The target was a BolA family transcriptional regulator from an unclassified Candidatus Pelagibacter.

Target sequence: MNINELILNIEKKLKKEIPAEKIEIRDKTYLHKGHSSHTEGKHHIFLSIKCEELKKMSRIKYTKKIYKILDFEMKNFIHSIVIKLL

Starting nanobody (both chains numbered sequentially): EVQLQASGGGLVQAGGSLRLSCAASRSISSLFEMGWYRQAPGKQRELVASIFRSGSTLYPDSVKGRFAISRDNAENTVYLQMNSLKPEDTAVYYCNTDDYSGRDFWGQGTQVTVSS

In silico complex, binder last:
Amino acid sequence: MNINELILNIEKKLKKEIPAEKIEIRDKTYLHKGHSSHTEGKHHIFLSIKCEELKKMSRIKYTKKIYKILDFEMKNFIHSIVIKLL
Amino acid sequence: EVQLQASGGGLVQAGGSLRLSCAASRSISSLFEMGWYRQAPGKQRELVASIFRSGSTLYPDSVKGRFAISRDNAENTVYLQMNSLKPEDTAVYYCNTDDYSGRDFWGQGTQVTVSS
């Protein structure tokens, strides 16, 4: 799965489950010097979400919910994800 | 506040089936997520099934293909159909939800015991 398809899938899944006002997804793979990531299907994702309901949760709780929603992508296509609530 | 009442547990032989029910005190159609967890003696509580707001479901590999979560919005009830039960499925089963206030709500557990 290429990065553009991954970003669209992540956005679609999150919008379906979370009442977010704004979702922004960026590929940060090139910020890692380490090169040699032979897992070309594995990406470094920066996720910004504006959602008042998530702000009421602890960081651990909303992180777990996002991981559960994205279970397939986390296992197969995402190396790391950084989550920022706006 | 959401109150949850879990029921349907019992003793069953390996290979058998049980259906658990979780009745909610409020409409479940607007809840963020509902799920079933289980806890065996001496172990941490673990997820066995989730159903999200959209109706999408999630299962860990240990129960995938054997357990099915569903909901009935008219009855404000979530179900867990457990098939092909194994002795390692023996646990207290809890239903859980959260609303959009960020609070977790847990039902009382229902015991499931699977004999070999």

Every structure and effect on binding described here was predicted by computation rather than measured.

## Candidate 1

Mutating F to Y at position 32 (CDR1) and D to E at position 104 (CDR3) gave a candidate that ranked worse than the starting design, which remained the incumbent. The nanobody's F32 had rested against target I18, L54, M57 and K65, while its D104 formed a salt bridge with K61. A hydroxyl may have suited that largely nonpolar patch poorly, but the candidate could not be placed reliably on the target, so its contacts were unknown.

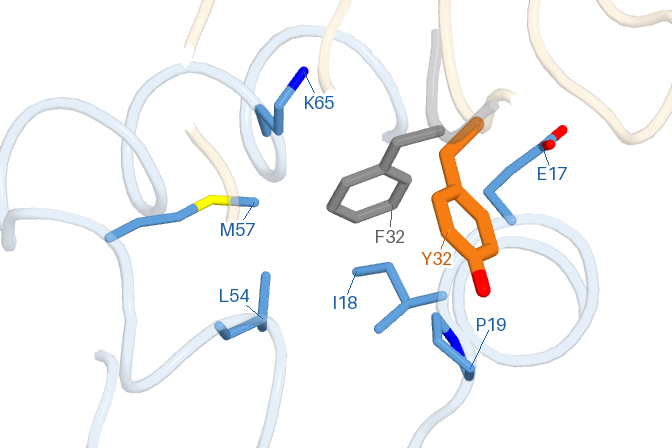
F to Y at position 32, overlaid on the incumbent's pose near I18, L54, M57 and K65, with the old side chain gray, the new one orange and target residues blue. Each close-up shows one of several predicted models, with close polar atoms joined by dashes; some don't hold up in repeat predictions, and the text doesn't count them.

## Candidate 2

L to F at position 31 (CDR1), with D to E at position 98 (CDR3), was expected to reduce affinity. L31 had made no consistent contact, whereas D98 bridged to target K61 and K65. Glutamate kept the charge but reached farther, perhaps spoiling that geometry. No dependable pose emerged to test the idea.

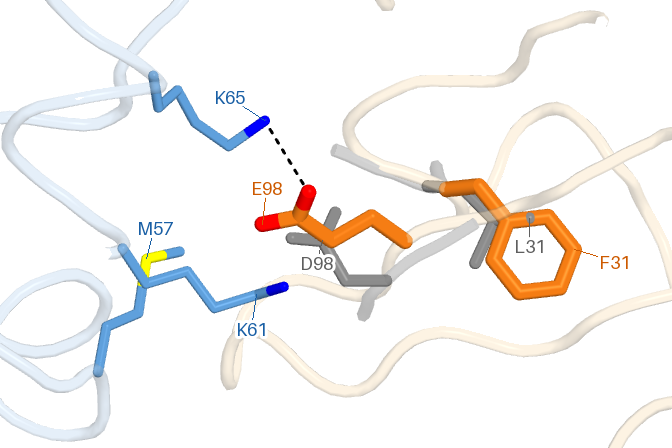
D to E at position 98 and L to F at position 31, with target M57, K61 and K65.

## Candidate 3

With L to R at position 58 (CDR2) and G to E at position 102 (CDR3), the ranking was essentially unchanged, and the incumbent stayed. L58 had lain against target K68 and D71; arginine kept only K68, bringing like charges close together. G102 had merely grazed the target, whereas glutamate touched M57 and hydrogen-bonded to S58, including its backbone.

Elsewhere, the nanobody's F32 reached I69, D98 gained a salt bridge to K68, and D99 gained a backbone hydrogen bond to K65. Its E33 lost a salt bridge to K65, and framework Y37 lost a hydrogen bond to K68. Gains and losses may have cancelled.

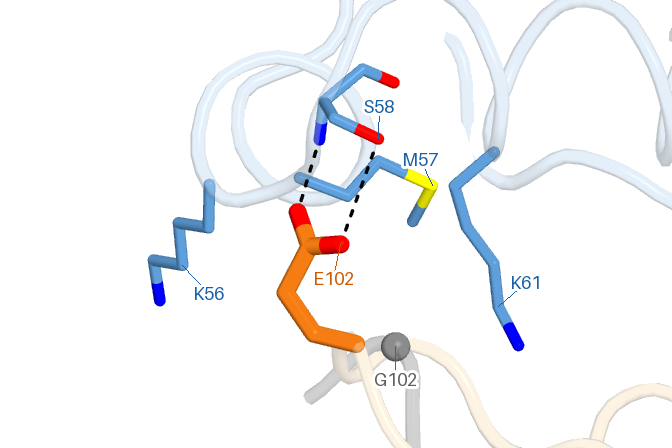
G to E at position 102, with the old binder overlaid on the new pose near target K56, M57, S58 and K61.

## Candidate 4

The pairing of E to I at position 33 (CDR1) and D to G at position 104 ranked worse. E33 had formed salt bridges with target K65 and K68, and D104 with K61. Neither replacement offered a polar side chain to those lysines, a possible reason, although the modelled binding mode was too uncertain to confirm it.

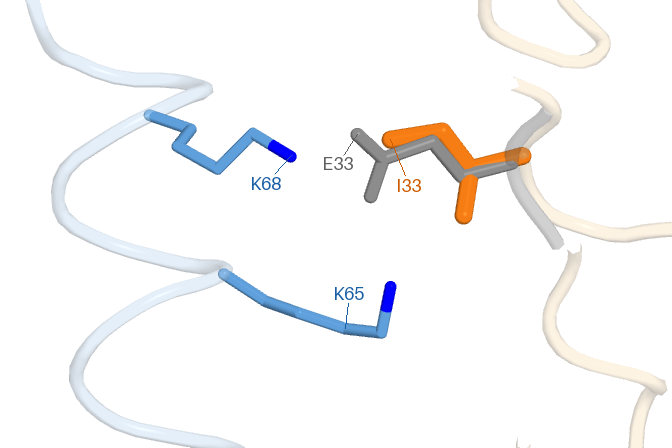
E to I at position 33, overlaid on the incumbent's pose beside target K65 and K68.

## Candidate 5

E to D at position 33 and S to D at position 101 (CDR3) were together expected to reduce affinity. Aspartate retained the charge E33 had presented to target K65 and K68, on a shorter arm, while S101 had only brushed K56. No trustworthy pose resulted. Negative charge near lysines was evidently not sufficient by itself.

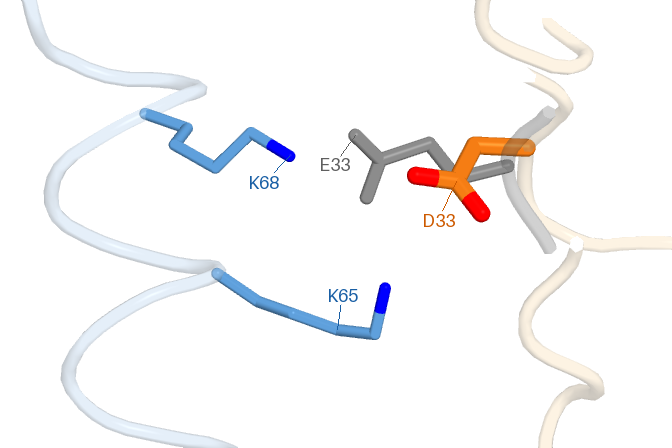
E to D at position 33, superimposed on the incumbent's pose with target K65 and K68.

## Candidate 6

A candidate carrying S to P at position 54 (CDR2) and R to F at position 103 (CDR3) ranked worse. S54 had touched target K16 and hydrogen-bonded to E17 through both side chain and backbone; R103 had scarcely met K61. Proline has neither a hydroxyl nor a backbone NH, which might explain why the prediction settled on no clear arrangement.

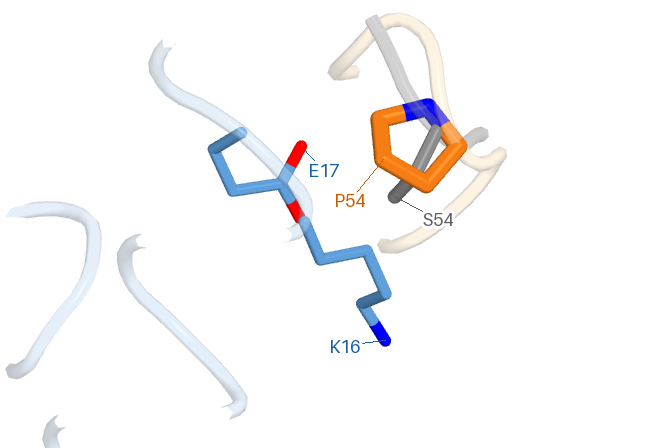
S to P at position 54, overlaid on the incumbent's pose beside target K16 and E17.

## Candidate 7

Next came G to H at position 102 and D to H at position 104, which were expected to reduce affinity. G102 had sat at the fringe of target K56, M57 and K61, and D104 had paired with K61. The histidines added bulk and removed a negative charge beside this basic surface, but the complex was too poorly defined to implicate either.

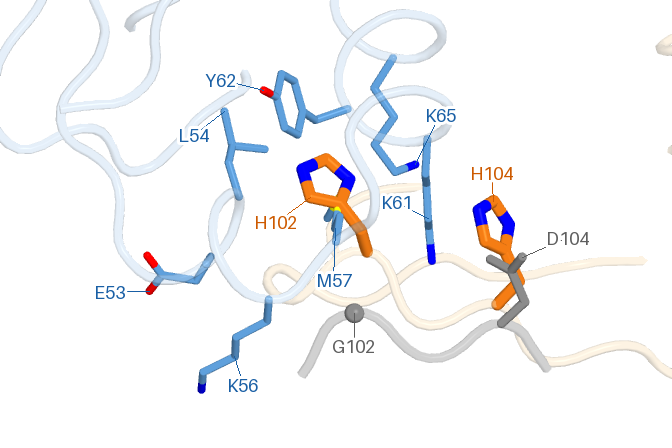
G to H at position 102 and D to H at position 104, overlaid on the incumbent's pose near target K56, M57 and K61.

## Candidate 8

Combining S to G at position 101 with D to L at position 104 also ranked worse. S101 had made only a glancing contact with target K56, and leucine could not reproduce D104's salt bridge to K61. Glycine may also have loosened CDR3, though no reliable structure was available to show it.

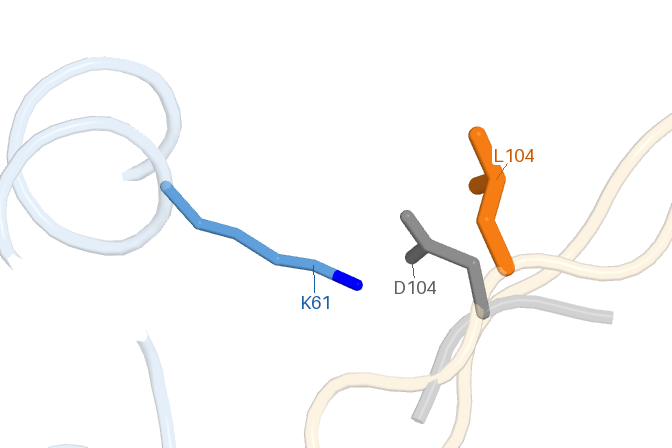
D to L at position 104, with target K61.

## Candidate 9

E to T at position 33, alongside S to I at position 54, was expected to reduce affinity. Threonine gave up the charge facing target K65 and K68, and isoleucine replaced the hydroxyl bonded to E17 with a branched hydrocarbon. Either change could have contributed, and the nanobody's placement was left uncertain.

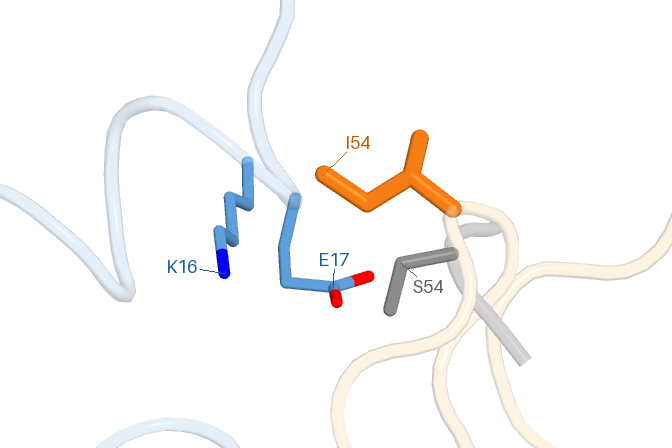
S to I at position 54, with target K16 and E17.

## Candidate 10

The CDR2 mutations F to D at position 52 and S to R at position 54 ranked worse. F52 had spread its ring across target E17, K68 and I69; aspartate removed that surface and risked repelling E17. Arginine might have attracted E17, but was much larger than S54 and stood to repel K16. No credible pose was found.

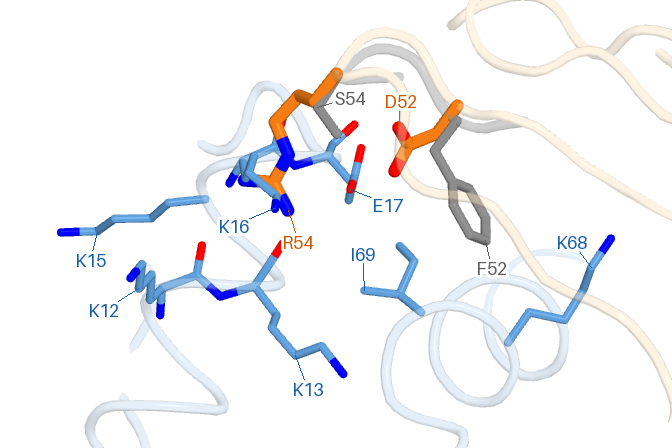
F to D at position 52 and S to R at position 54, overlaid on the incumbent's pose near target K16, E17, K68 and I69.

## Candidate 11

Introducing F to K at position 32 and D to W at position 98 was expected to reduce affinity. Lysine put a positive charge where F32 had met nonpolar target residues and K65, while tryptophan removed the acid serving K61 and K65. Both looked chemically mismatched, although the new contacts could not be resolved.

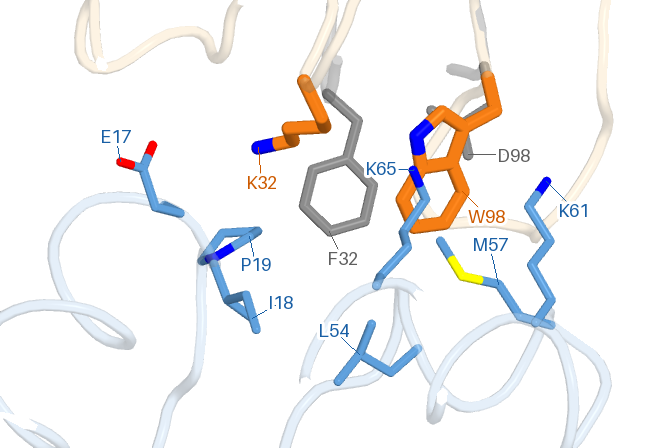
D to W at position 98 and F to K at position 32, overlaid on the incumbent's pose near target I18, L54, M57, K61 and K65.

## Candidate 12

F to W at position 52 plus D to Y at position 98 ranked worse. Tryptophan remained aromatic but may have been too large for F52's place against target E17, K68 and I69. Tyrosine could not replace D98's salt bridges. With the binding mode in doubt, neither could be singled out.

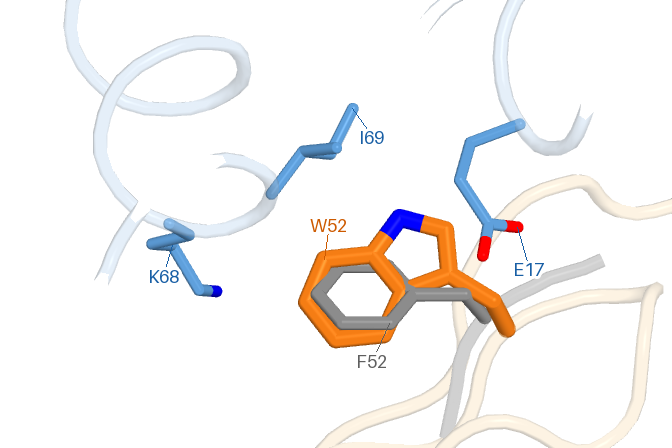
F to W at position 52, superimposed on the incumbent's pose with target E17, K68 and I69.

## Candidate 13

The mutations G to A at position 102 and D to A at position 104 were expected to reduce affinity. The first added just a methyl group at the interface's edge, and the second removed the acid paired with target K61. Again no convincing pose appeared. Every candidate altering D104 had fared poorly, though always with a second mutation present.

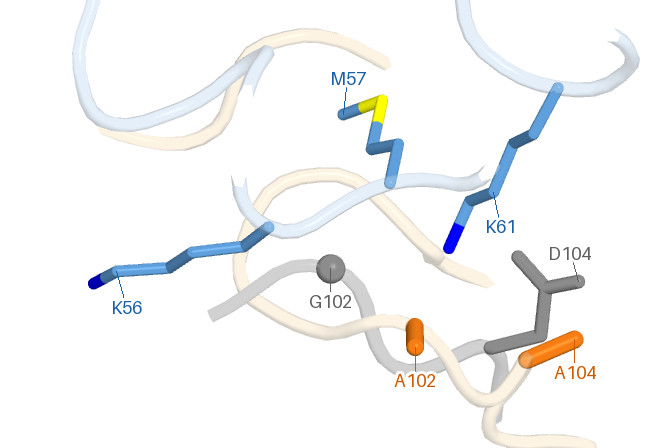
G to A at position 102 and D to A at position 104, with target K56, M57 and K61.

## Candidate 14

With E to Q at position 33 and S to Q at position 54, the design ranked worse. Glutamine preserved E33's shape but not its charge toward target K65 and K68. At position 54 it could still donate hydrogen bonds, yet was perhaps too long for serine's spot beside K16 and E17. Its actual contacts remained undetermined.

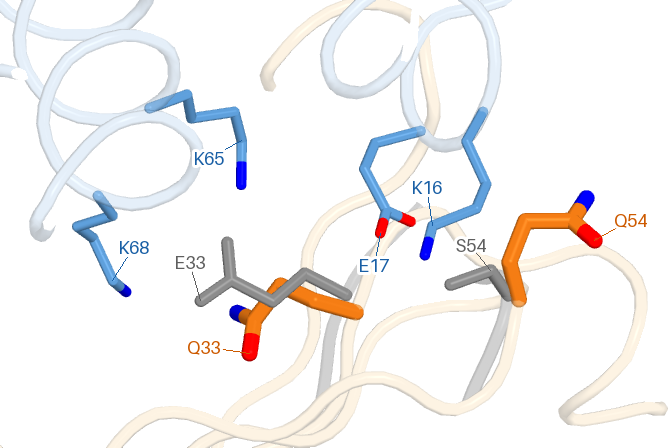
S to Q at position 54 and E to Q at position 33, overlaid on the incumbent's pose with target K16, E17, K65 and K68.

## Candidate 15

S to I at position 50 and R to P at position 53, both in CDR2, were expected to reduce affinity. Isoleucine could not supply S50's hydrogen bond to target K68. R53 had only skimmed K16 through P19, but proline might have bent the loop carrying F52 and S54. The prediction gave no firm placement.

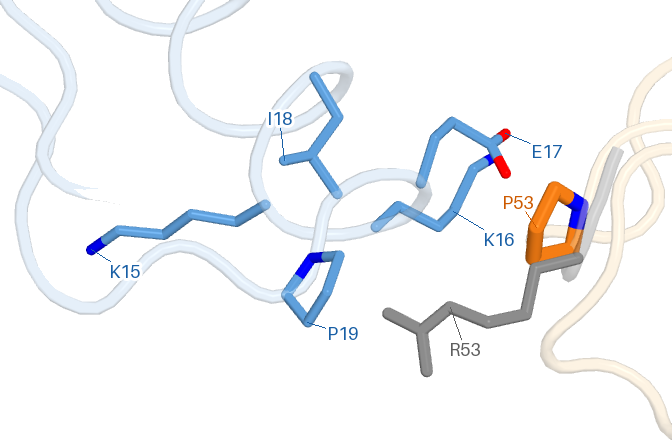
R to P at position 53, overlaid on the incumbent's pose near target K16, E17, I18 and P19.

## Candidate 16

E to S at position 33, together with Y to W at position 100 (CDR3), ranked far better, and this candidate became the incumbent. Y100 had touched target P19 and E53; the larger tryptophan kept these and extended to I18 and L54. Serine traded E33's salt bridges for a hydrogen bond to K68.

The nanobody's F32 also gained I69, and D99 gained a backbone hydrogen bond to K65. Meanwhile, Y37 lost its bond to K68, and D98 and D104 lost their salt bridges to K61, showing that these were dispensable here. Broader nonpolar burial plausibly outweighed the losses, but neither mutation was tested alone.

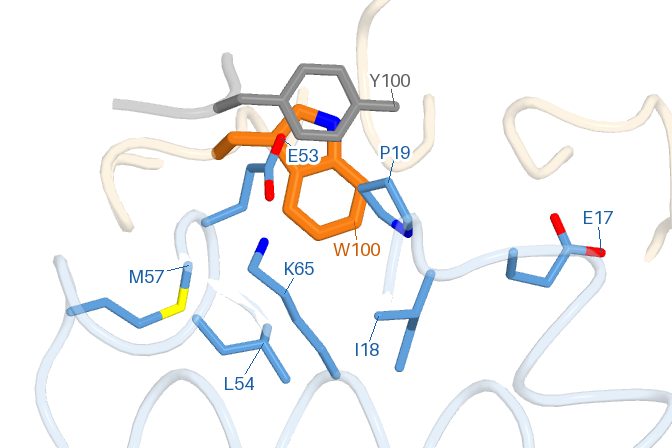
Y to W at position 100, with target I18, P19, E53 and L54.

## Candidate 17

On this new incumbent, D to L at position 99 and G to S at position 102, both in CDR3, were expected to enhance affinity, and both were carried forward. Each position kept its existing backbone hydrogen bond, 99 to target K65 and 102 to K61, so direct contacts did not explain the gain. Neighbouring W100, however, now also reached M57 and K65, suggesting that the loop had settled more snugly. The nanobody's S54 lost its backbone bond to E17 but kept its side-chain bond.

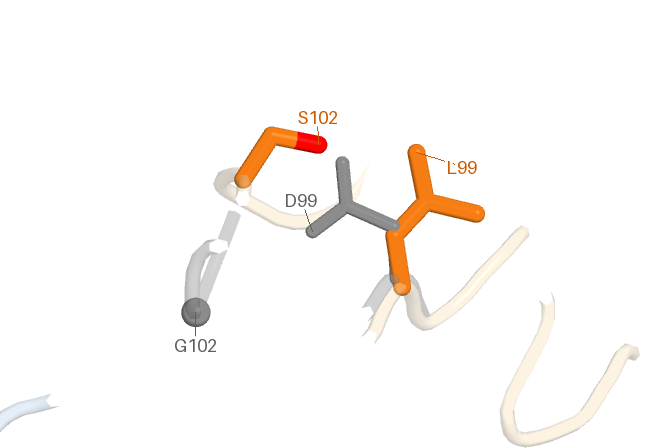
G to S at position 102 and D to L at position 99, with the old binder overlaid on the new pose and no target residue close enough to draw.

## Candidate 18

F to I at position 52 and D to T at position 98 ranked far worse than the incumbent and were discarded. Isoleucine was hydrophobic but lacked the flat ring that had covered target E17, K68 and I69. Threonine removed D98's remaining salt bridge, to K65. The candidate had no well-defined pose, and either loss could have been responsible.

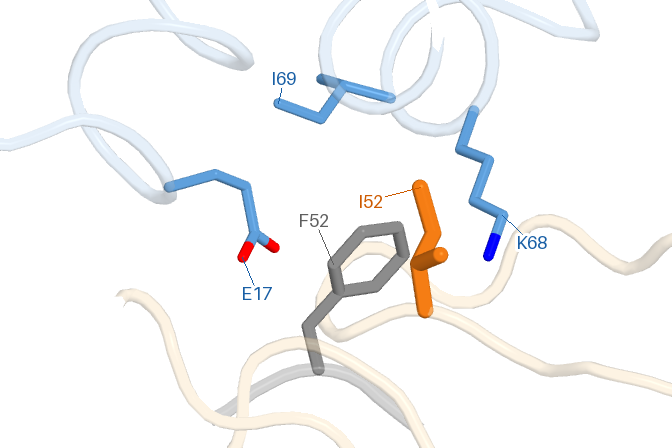
F to I at position 52, with target E17, K68 and I69.

## The final design and the target's preferences

Candidate 17 was the best overall, carrying E to S at position 33, D to L at position 99, Y to W at position 100 and G to S at position 102. It ranked far better than the start, with moderate confidence in its predicted interface.

Final nanobody: EVQLQASGGGLVQAGGSLRLSCAASRSISSLFSMGWYRQAPGKQRELVASIFRSGSTLYPDSVKGRFAISRDNAENTVYLQMNSLKPEDTAVYYCNTDLWSSRDFWGQGTQVTVSS

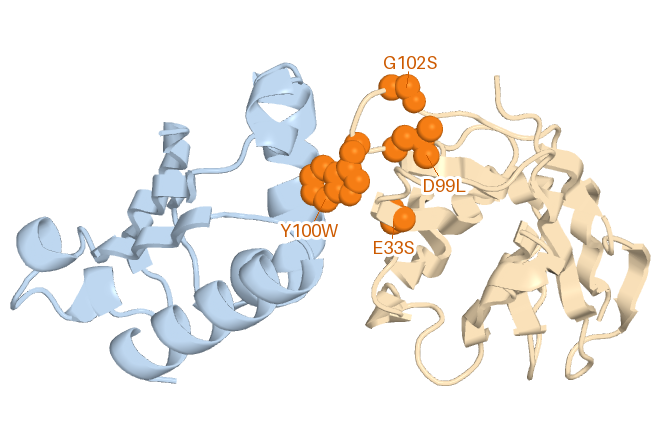
The final complex, with the target pale blue, the nanobody pale orange and side chains differing from the start shown as orange spheres.

The predictions favored aromatic side chains against the target's nonpolar surfaces, including the hydrocarbon stems of its charged residues. The nanobody's W100 covered I18, P19, E53, L54, M57 and K65, while F32 met K65 and I69, and F52 met E17, K68 and I69. Nearby, L58 rested on D71.

Around these, the models favored small polar groups. The nanobody's S33 and S50 hydrogen-bonded to target K68, S54 to E17, and S56 to K16 and E17. D98 supplied the salt bridge to K65, while L99 and S102 held K65 and K61 through their backbones.

The changes to avoid, by these predictions, were replacing F32, F52 or D98, even conservatively, putting larger residues or proline at position 54, and substituting D104, although it made no steady contact in the final model. All mutations came in pairs, so each individual preference remained an inference. Overall, this lysine-rich surface appeared to favor well-fitted rings and short hydrogen-bonding side chains over simply adding negative charge.